Client: The target is an arthropod palmitoyl-protein hydrolase: MAPGSNNVVIDAKDGNHTATIIFLHGLGDTGHGWAETFAAIKPSYCKLICPTAPAQPVTLNAGMIMPSWFDLMTLTHNGPEDAEGIAKASQSIIKIIEEEMSKHNIPAERILLGGFSQGGALSLHTGLRYSKPLAGILAFSCWLPLHKDYPDAFVQGNKEVPVLQCHGEADPLVPKMWGNMTADILKGFLKTFEFKVYRGMGHSSCNEELRDAAAFISKSLPPL

The starting nanobody is: EVQLVESGGGLVQAGGSLRLSCAASGFTGRILNAYWYRQAPGKEREWVAAILGESVTFYADSVKGRFTISRDNSKNTVYLQMNSLKPEDTAVYYCNVDYLGEDGPRRNYWGQGTQVTVSS

Computed backbone of the complex, before any changes:
Amino acid sequence: MAPGSNNVVIDAKDGNHTATIIFLHGLGDTGHGWAETFAAIKPSYCKLICPTAPAQPVTLNAGMIMPSWFDLMTLTHNGPEDAEGIAKASQSIIKIIEEEMSKHNIPAERILLGGFSQGGALSLHTGLRYSKPLAGILAFSCWLPLHKDYPDAFVQGNKEVPVLQCHGEADPLVPKMWGNMTADILKGFLKTFEFKVYRGMGHSSCNEELRDAAAFISKSLPPL
Amino acid sequence: EVQLVESGGGLVQAGGSLRLSCAASGFTGRILNAYWYRQAPGKEREWVAAILGESVTFYADSVKGRFTISRDNSKNTVYLQMNSLKPEDTAVYYCNVDYLGEDGPRRNYWGQGTQVTVSS
């Protein structure tokens, strides 16, 4: 089930659609927030889908209604998490993945899932638990939700999935230490994993990060 | 091409208030996220407050309950309302924004800073 009316889709050039990138925004944003950024770095044969999360109350922000993949109760690594909301959001992303497979003939091995902040967390949750081998997972400035479920929650059919995790050294909202803890867990079971930290970057993005993402995309989704 | 100009700093007595502004010019897009940082002499720059999108706010523990970040999209301006100021709030305050151009990738910009001095 795709999220609301603000979804952004940027087609592959000249109808040459052999791969799909799905990129998930952070709390309070929309699919427009990252679409032009990834349009600038994606290969021409990649379709880009930037879905928009449904508007819902967010506990951390006094119940304010905004686009959010799942509820946020705290900004602590071991604080309570919205397990039901995370699972529901994950199913909506899986439906997008499966529509690309069934309606556009893009195999799971040609679908790359990524996201920023809350969207990065959802990308890890969804991609690590997905039953088929994805092309890769791109995780920007985020954490691993329900981290105590791992490694048991990691699905065998996707055990070779490459993961690039990127984090700002100066991130005040999702501290680098959370990125470190996530990376330590992921290293324990992922075969192909890279964690990159960007000096001077906060809860944001930088050109070096985007160059690394472009290289990861090109390696994970080579031309056919 | 985007320029950020902070204003509203100055000298204030402890317990007083100041309102900082960060005005964006030279753009054809919009502010996505905005941040306030501060740097006291001899210290590293530290984060103070954030506003993500229109209304998602976060604060450092040292300012929570005293400072409020807000934005006015019609003026492309971000604000920091600082109440109950303490001498330890003395610093240069910098705004930092993520910008989304009308037809371009998002970019991050820093302002030049504005001095806040809180006398005891």
């Amino acid at each position: 089930m795709a999220p609301g009316s603000n979804n952004v889709v940027i087609d592959a050039k000249d109808g040459n659609h052999t791969a799909t990138i799905i990129f998930l925004h952070g709390l309070g944003d929309t699919g427009h927030g990252w679409a032009e950024t990834f349009a600038a770095i994606k290969p021409s044969y990649c379709k880009l889908i930037c879905p928009t999360a449904p508007a819902q109350p967010v506990t951390l922000n006094a119940g304010m209604i905004m686009p959010s993949w799942f509820d946020l109760m705290t900004l602590t690594h071991n604080g309570p998490e919205d397990a039901e909301g995370i699972a529901k959001a994950s199913q909506s992303i899986i439906k997008i993945i499966e529509e690309e497979m069934s309606k556009h003939n893009i195999p799971a091995e040609r679908i790359l899932l990524g996201g920023f902040s809350q969207g990065g967390a959802l990308s890890l949750h969804t991609g690590l638990r997905y039953s088929k081998p994805l092309a890769g997972i791109l995780a920007f400035s985020c954490w691993l939700p329900l981290h105590k479920d791992y490694p048991d929650a990691f699905v065998q059919g996707n055990k070779e999935v490459p993961v690039l995790q990127c984090h700002g050294e100066a991130d005040p909202l999702v501290p680098k230490m959370w990125g470190n803890m996530t990376a330590d867990i992921l290293k324990g079971f992922l075969k192909t994993f890279e964690f990159k930290v960007y000096r001077g970057m906060g809860h944001s993005s930088c050109n070096e990060e985007l160059r690394d993402a472009a290289a990861f995309i090109s390696k994970s989704l080579p031309p056919l | 091409e985007v320029q950020l100009v902070e204003s509203g700093g100055g000298l204030v007595q402890a317990g007083g208030s100041l309102r900082l502004s960060c005005a964006a010019s030279g753009f054809t897009g919009r502010i996505l996220n905005a941040y306030w940082y501060r740097q006291a002499p001899g210290k590293e720059r530290e984060w103070v407050a954030a506003i993500l999108g229109e209304s998602v706010t976060f604060y450092a523990d040292s300012v929570k309950g005293r400072f409020t970040i807000s934005r006015d999209n019609s003026k492309n301006t971000v604000y920091l309302q600082m109440n109950s100021l303490k001498p330890e709030d003395t610093a240069v305050y910098y705004c930092n924004v993520d910008y989304l151009g009308e037809d371009g990738p998002r970019r991050n910009y820093w302002g030049q800073g504005t001095q806040v001095t809180v006398s005891s």

Consultant: Every structure here is predicted, and every outcome comes from scoring those modelled interfaces, not from measurement.

Client: Numbering each chain sequentially, how does the binder fare with F to V at position 58?

Consultant: It is expected to be a far weaker binder. F58, in CDR2, rests against the target's L60, L75 and L173. Valine is probably too small to span those leucines, though the variant cannot be placed reliably on the target.

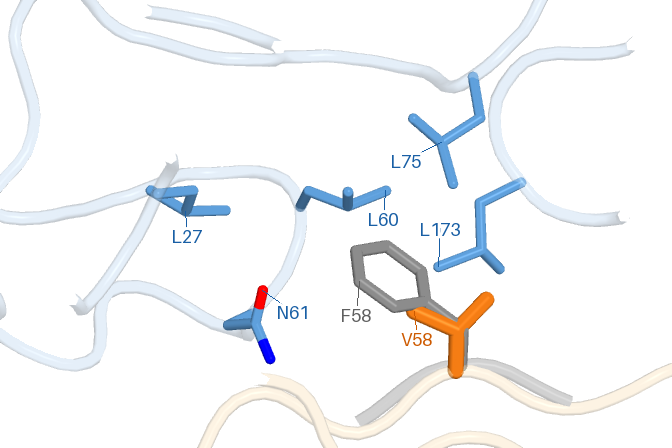
F to V at position 58, with the old side chain gray, the new one orange, and target residues including L60, L75 and L173 blue. The close-ups each come from a single predicted structure, whose polar contacts are dashed; the description keeps to bonds found in a majority of the models.

Client: What about R to K at position 106, in CDR3?

Consultant: That is expected to reduce affinity sharply. R106 forms a salt bridge with target D29, hydrogen-bonds to the G33 backbone and lies against W34. Lysine keeps the charge but yields no dependable pose, suggesting that arginine's broad, hydrogen-bonding tip matters.

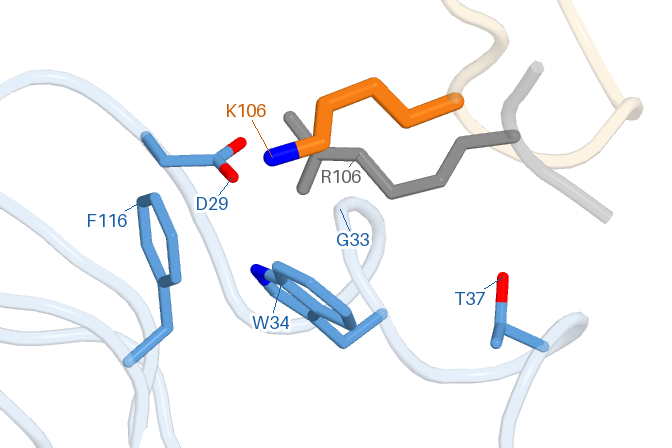
R to K at position 106, near target D29, G33, W34 and T37.

Client: And G to Q at position 53 together with T to L at position 57?

Consultant: The modelled interface improves, making this the running best. Where glycine only grazes target G28, Q53 fits against G28 and D29 and hydrogen-bonds to D29. L57 just brushes target N61, to which the T57 backbone makes a hydrogen bond. Glutamine's polar reach may help, but the trial cannot separate these CDR2 mutations.

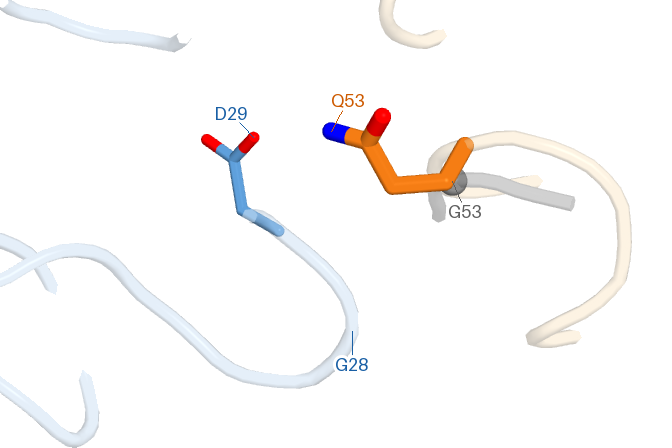
G to Q at position 53, beside target G28 and D29.

Client: What happens with Y to R at position 35 plus R to I at position 107?

Consultant: The calculation strongly disfavors the pair. In the running best, Y35 of CDR1 contacts target H203 and hydrogen-bonds to its backbone, while R107 scarcely reaches target N207. The variant's placement is uncertain, and neither mutation can be blamed alone.

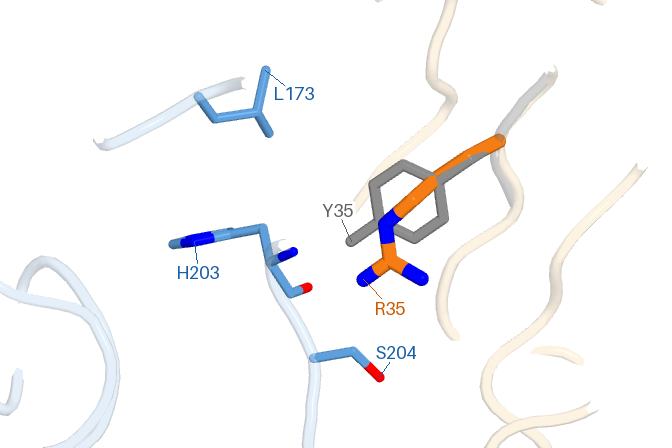
Y to R at position 35, overlaid on the earlier design's pose near target L173, H203 and S204.

Client: How about N to Y at position 108?

Consultant: It is inferior by the score. N108 hydrogen-bonds to target S204, whereas tyrosine lies against G200, M201, S205 and C206. Binder D98 also gains packing with S204, yet the added contact apparently cannot replace a compact polar interaction.

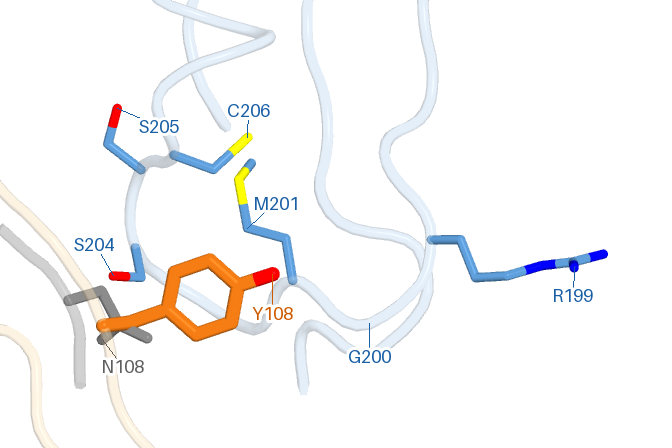
N to Y at position 108, among target G200, M201, S204, S205 and C206.

Client: And Q to D at position 53 with F to Q at position 58?

Consultant: This is expected to be a much weaker binder, and no trustworthy pose emerges. Aspartate would put a negative charge near target D29, Q53's hydrogen-bond partner, while glutamine would bring a polar group to the leucines around F58. Either could be responsible.

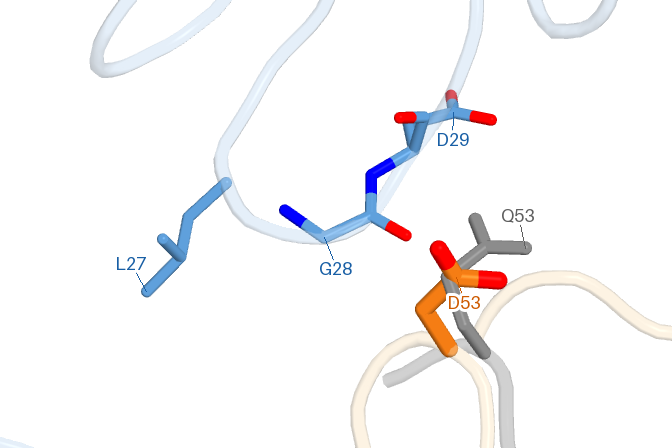
Q to D at position 53, near target L27, G28 and D29.

Client: What does P to L at position 105 do?

Consultant: It is expected to enhance affinity and joins the running best. Proline sits against target T37, while leucine lightly touches the helical residues N207 and L210. The binder's backbone hydrogen bond to T37 passes from R106 to G104, and D98 and R106 gain packing with target S204 and S205, respectively. Removing proline may let CDR3 settle differently.

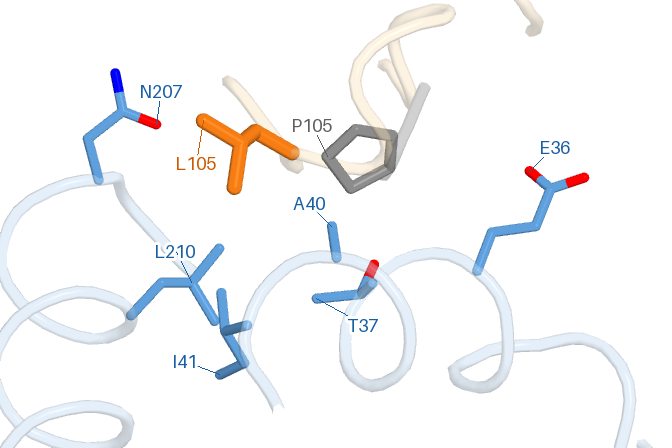
P to L at position 105, with target T37, N207 and L210.

Client: And L to R at position 32, in CDR1?

Consultant: The calculation favors it, so it is carried forward. Leucine has no consistent partner, but arginine forms a salt bridge with target D29, a plausible source of the gain. Binder Y35 also gains packing with target P172, L173 and H203, while V56 and R106 give up some of theirs.

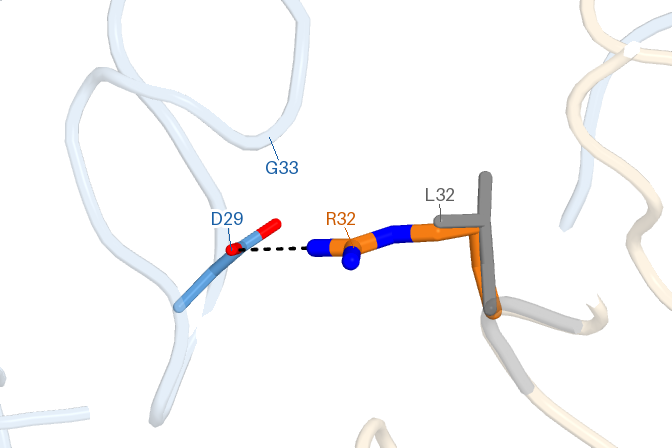
L to R at position 32, near target D29 and G33.

Client: What comes of E to N at position 54?

Consultant: The modelled interface deteriorates greatly. E54 has no stable target contact, and asparagine adds packing and a hydrogen bond to the backbone of target G28. However, binder L52 loses target L173, and Q53 loses contacts with L27 and D29. The new bond may pull CDR2 out of a better arrangement.

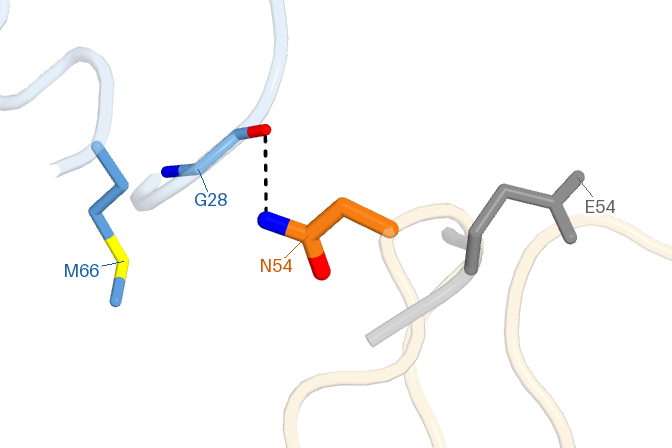
E to N at position 54, with target G28 and M66.

Client: How does Q to P at position 53 compare?

Consultant: It is far inferior by the score. In the running best, Q53 hydrogen-bonds to the backbone of target L27 and G28 and leans on D29. Proline only skims G28 and D29, cannot donate hydrogen bonds, and may also distort the loop.

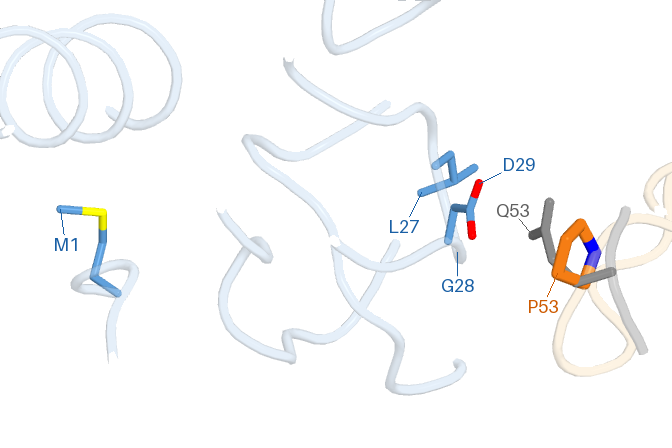
Q to P at position 53, beside target L27, G28 and D29.

Client: What about F to L at position 58?

Consultant: This mutation is expected to reduce affinity. Leucine keeps contact with target L60 and L173 but loses N61 and L75. Being hydrophobic seems insufficient here without the reach of the ring.

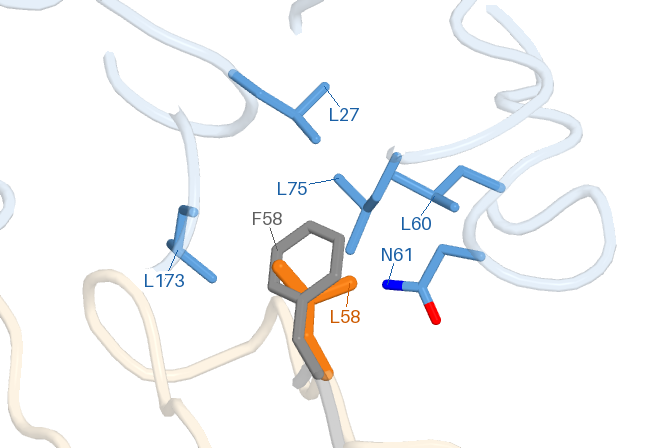
F to L at position 58, among target L60, N61, L75 and L173.

Client: And Y to S at position 35?

Consultant: Predicted affinity is essentially unchanged, and the running best keeps tyrosine. Serine gives up the packing against target P172, L173 and H203 and the hydrogen bond to H203, retaining only a faint touch on P172. The contacts do not explain why this costs so little.

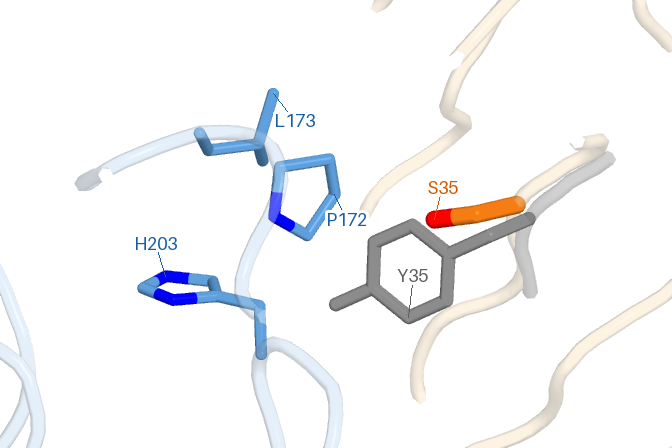
Y to S at position 35, near target P172, L173 and H203.

Client: What follows from G to H at position 104?

Consultant: The two are about level by the score, so glycine stays. Histidine preserves the backbone hydrogen bonds with target T37 and adds packing and a hydrogen bond with E36. Meanwhile, binder Q53 loses its bonds to target L27 and G28, perhaps cancelling the gain.

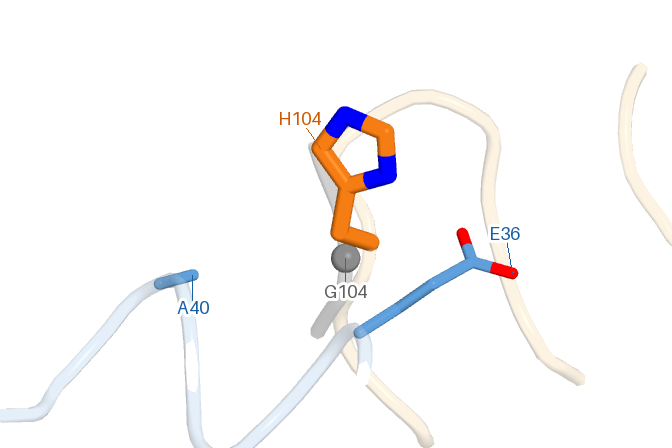
G to H at position 104, beside target E36 and A40.

Client: How about A to Y at position 50?

Consultant: That is expected to reduce affinity greatly. Both residues contact target L173, but with tyrosine, binder Y35 and L52 lose that leucine, and Y37 loses its hydrogen bond to the target's A170 backbone. The bulky ring probably crowds its neighbors.

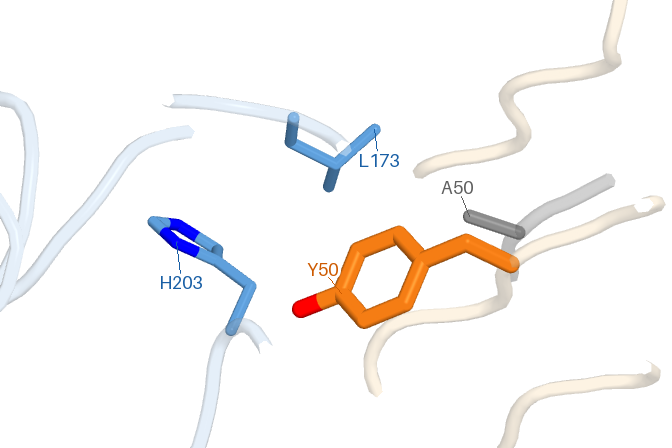
A to Y at position 50, with target L173 and H203.

Client: And F to L at position 58 combined with L to K at position 100?

Consultant: The combination is disfavored by the calculation. L58 again loses target N61 and L75. L100 hardly meets target E36 and T37, and lysine makes a salt bridge with E36, but binder R30 loses its own bridge there. That looks like an exchange of partners that fails to offset losing the ring.

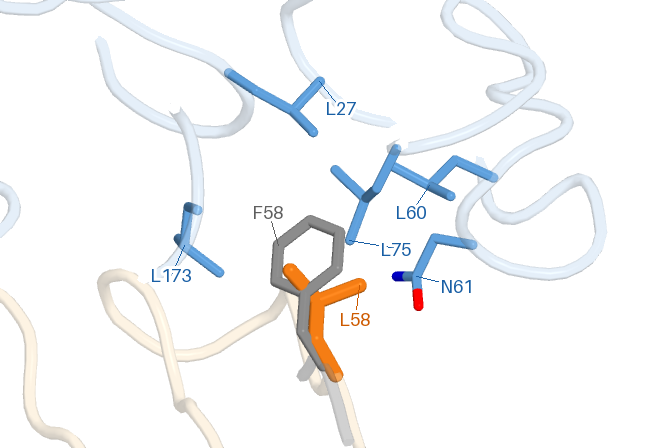
F to L at position 58 in the paired trial, near target L60, N61, L75 and L173.

Client: Which design is best overall?

Consultant: It carries L to R at position 32, G to Q at position 53, T to L at position 57 and P to L at position 105. Its interface is confidently modelled, and it is expected to be a far stronger binder than the start: EVQLVESGGGLVQAGGSLRLSCAASGFTGRIRNAYWYRQAPGKEREWVAAILQESVLFYADSVKGRFTISRDNSKNTVYLQMNSLKPEDTAVYYCNVDYLGEDGLRRNYWGQGTQVTVSS

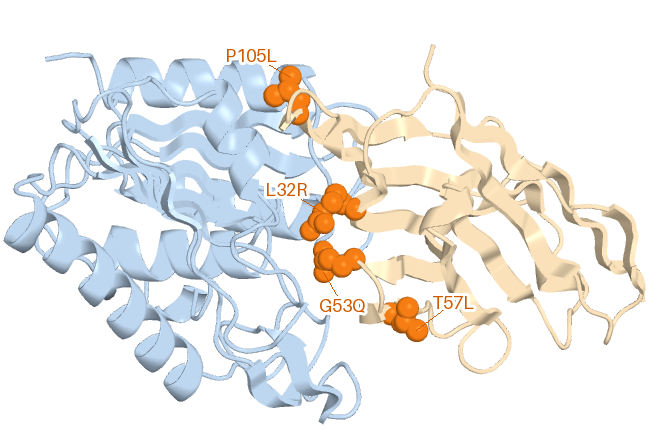
The final complex, with the target pale blue, the binder pale orange and side chains that differ from the start as orange spheres.

Client: What does this target want from a binder?

Consultant: The predictions favor phenylalanine at binder position 58 against target L60, L75 and L173, with W47, a small A50 and L52 also gathered around L173. Near target D29 they favor arginine at 32 and a neutral hydrogen-bond donor such as glutamine at 53. In CDR3 they prefer leucine to proline at 105, by target L210, arginine at 106 against G33 and W34, and compact, polar asparagine at 108 near S204. Position 35 tolerates serine, and 104 tolerates histidine.

They argue against shrinking 58, placing tyrosine at 50 or 108, or using proline at 53, asparagine at 54 or lysine at 106. A new contact appears to offer little when it displaces those its neighbors already make.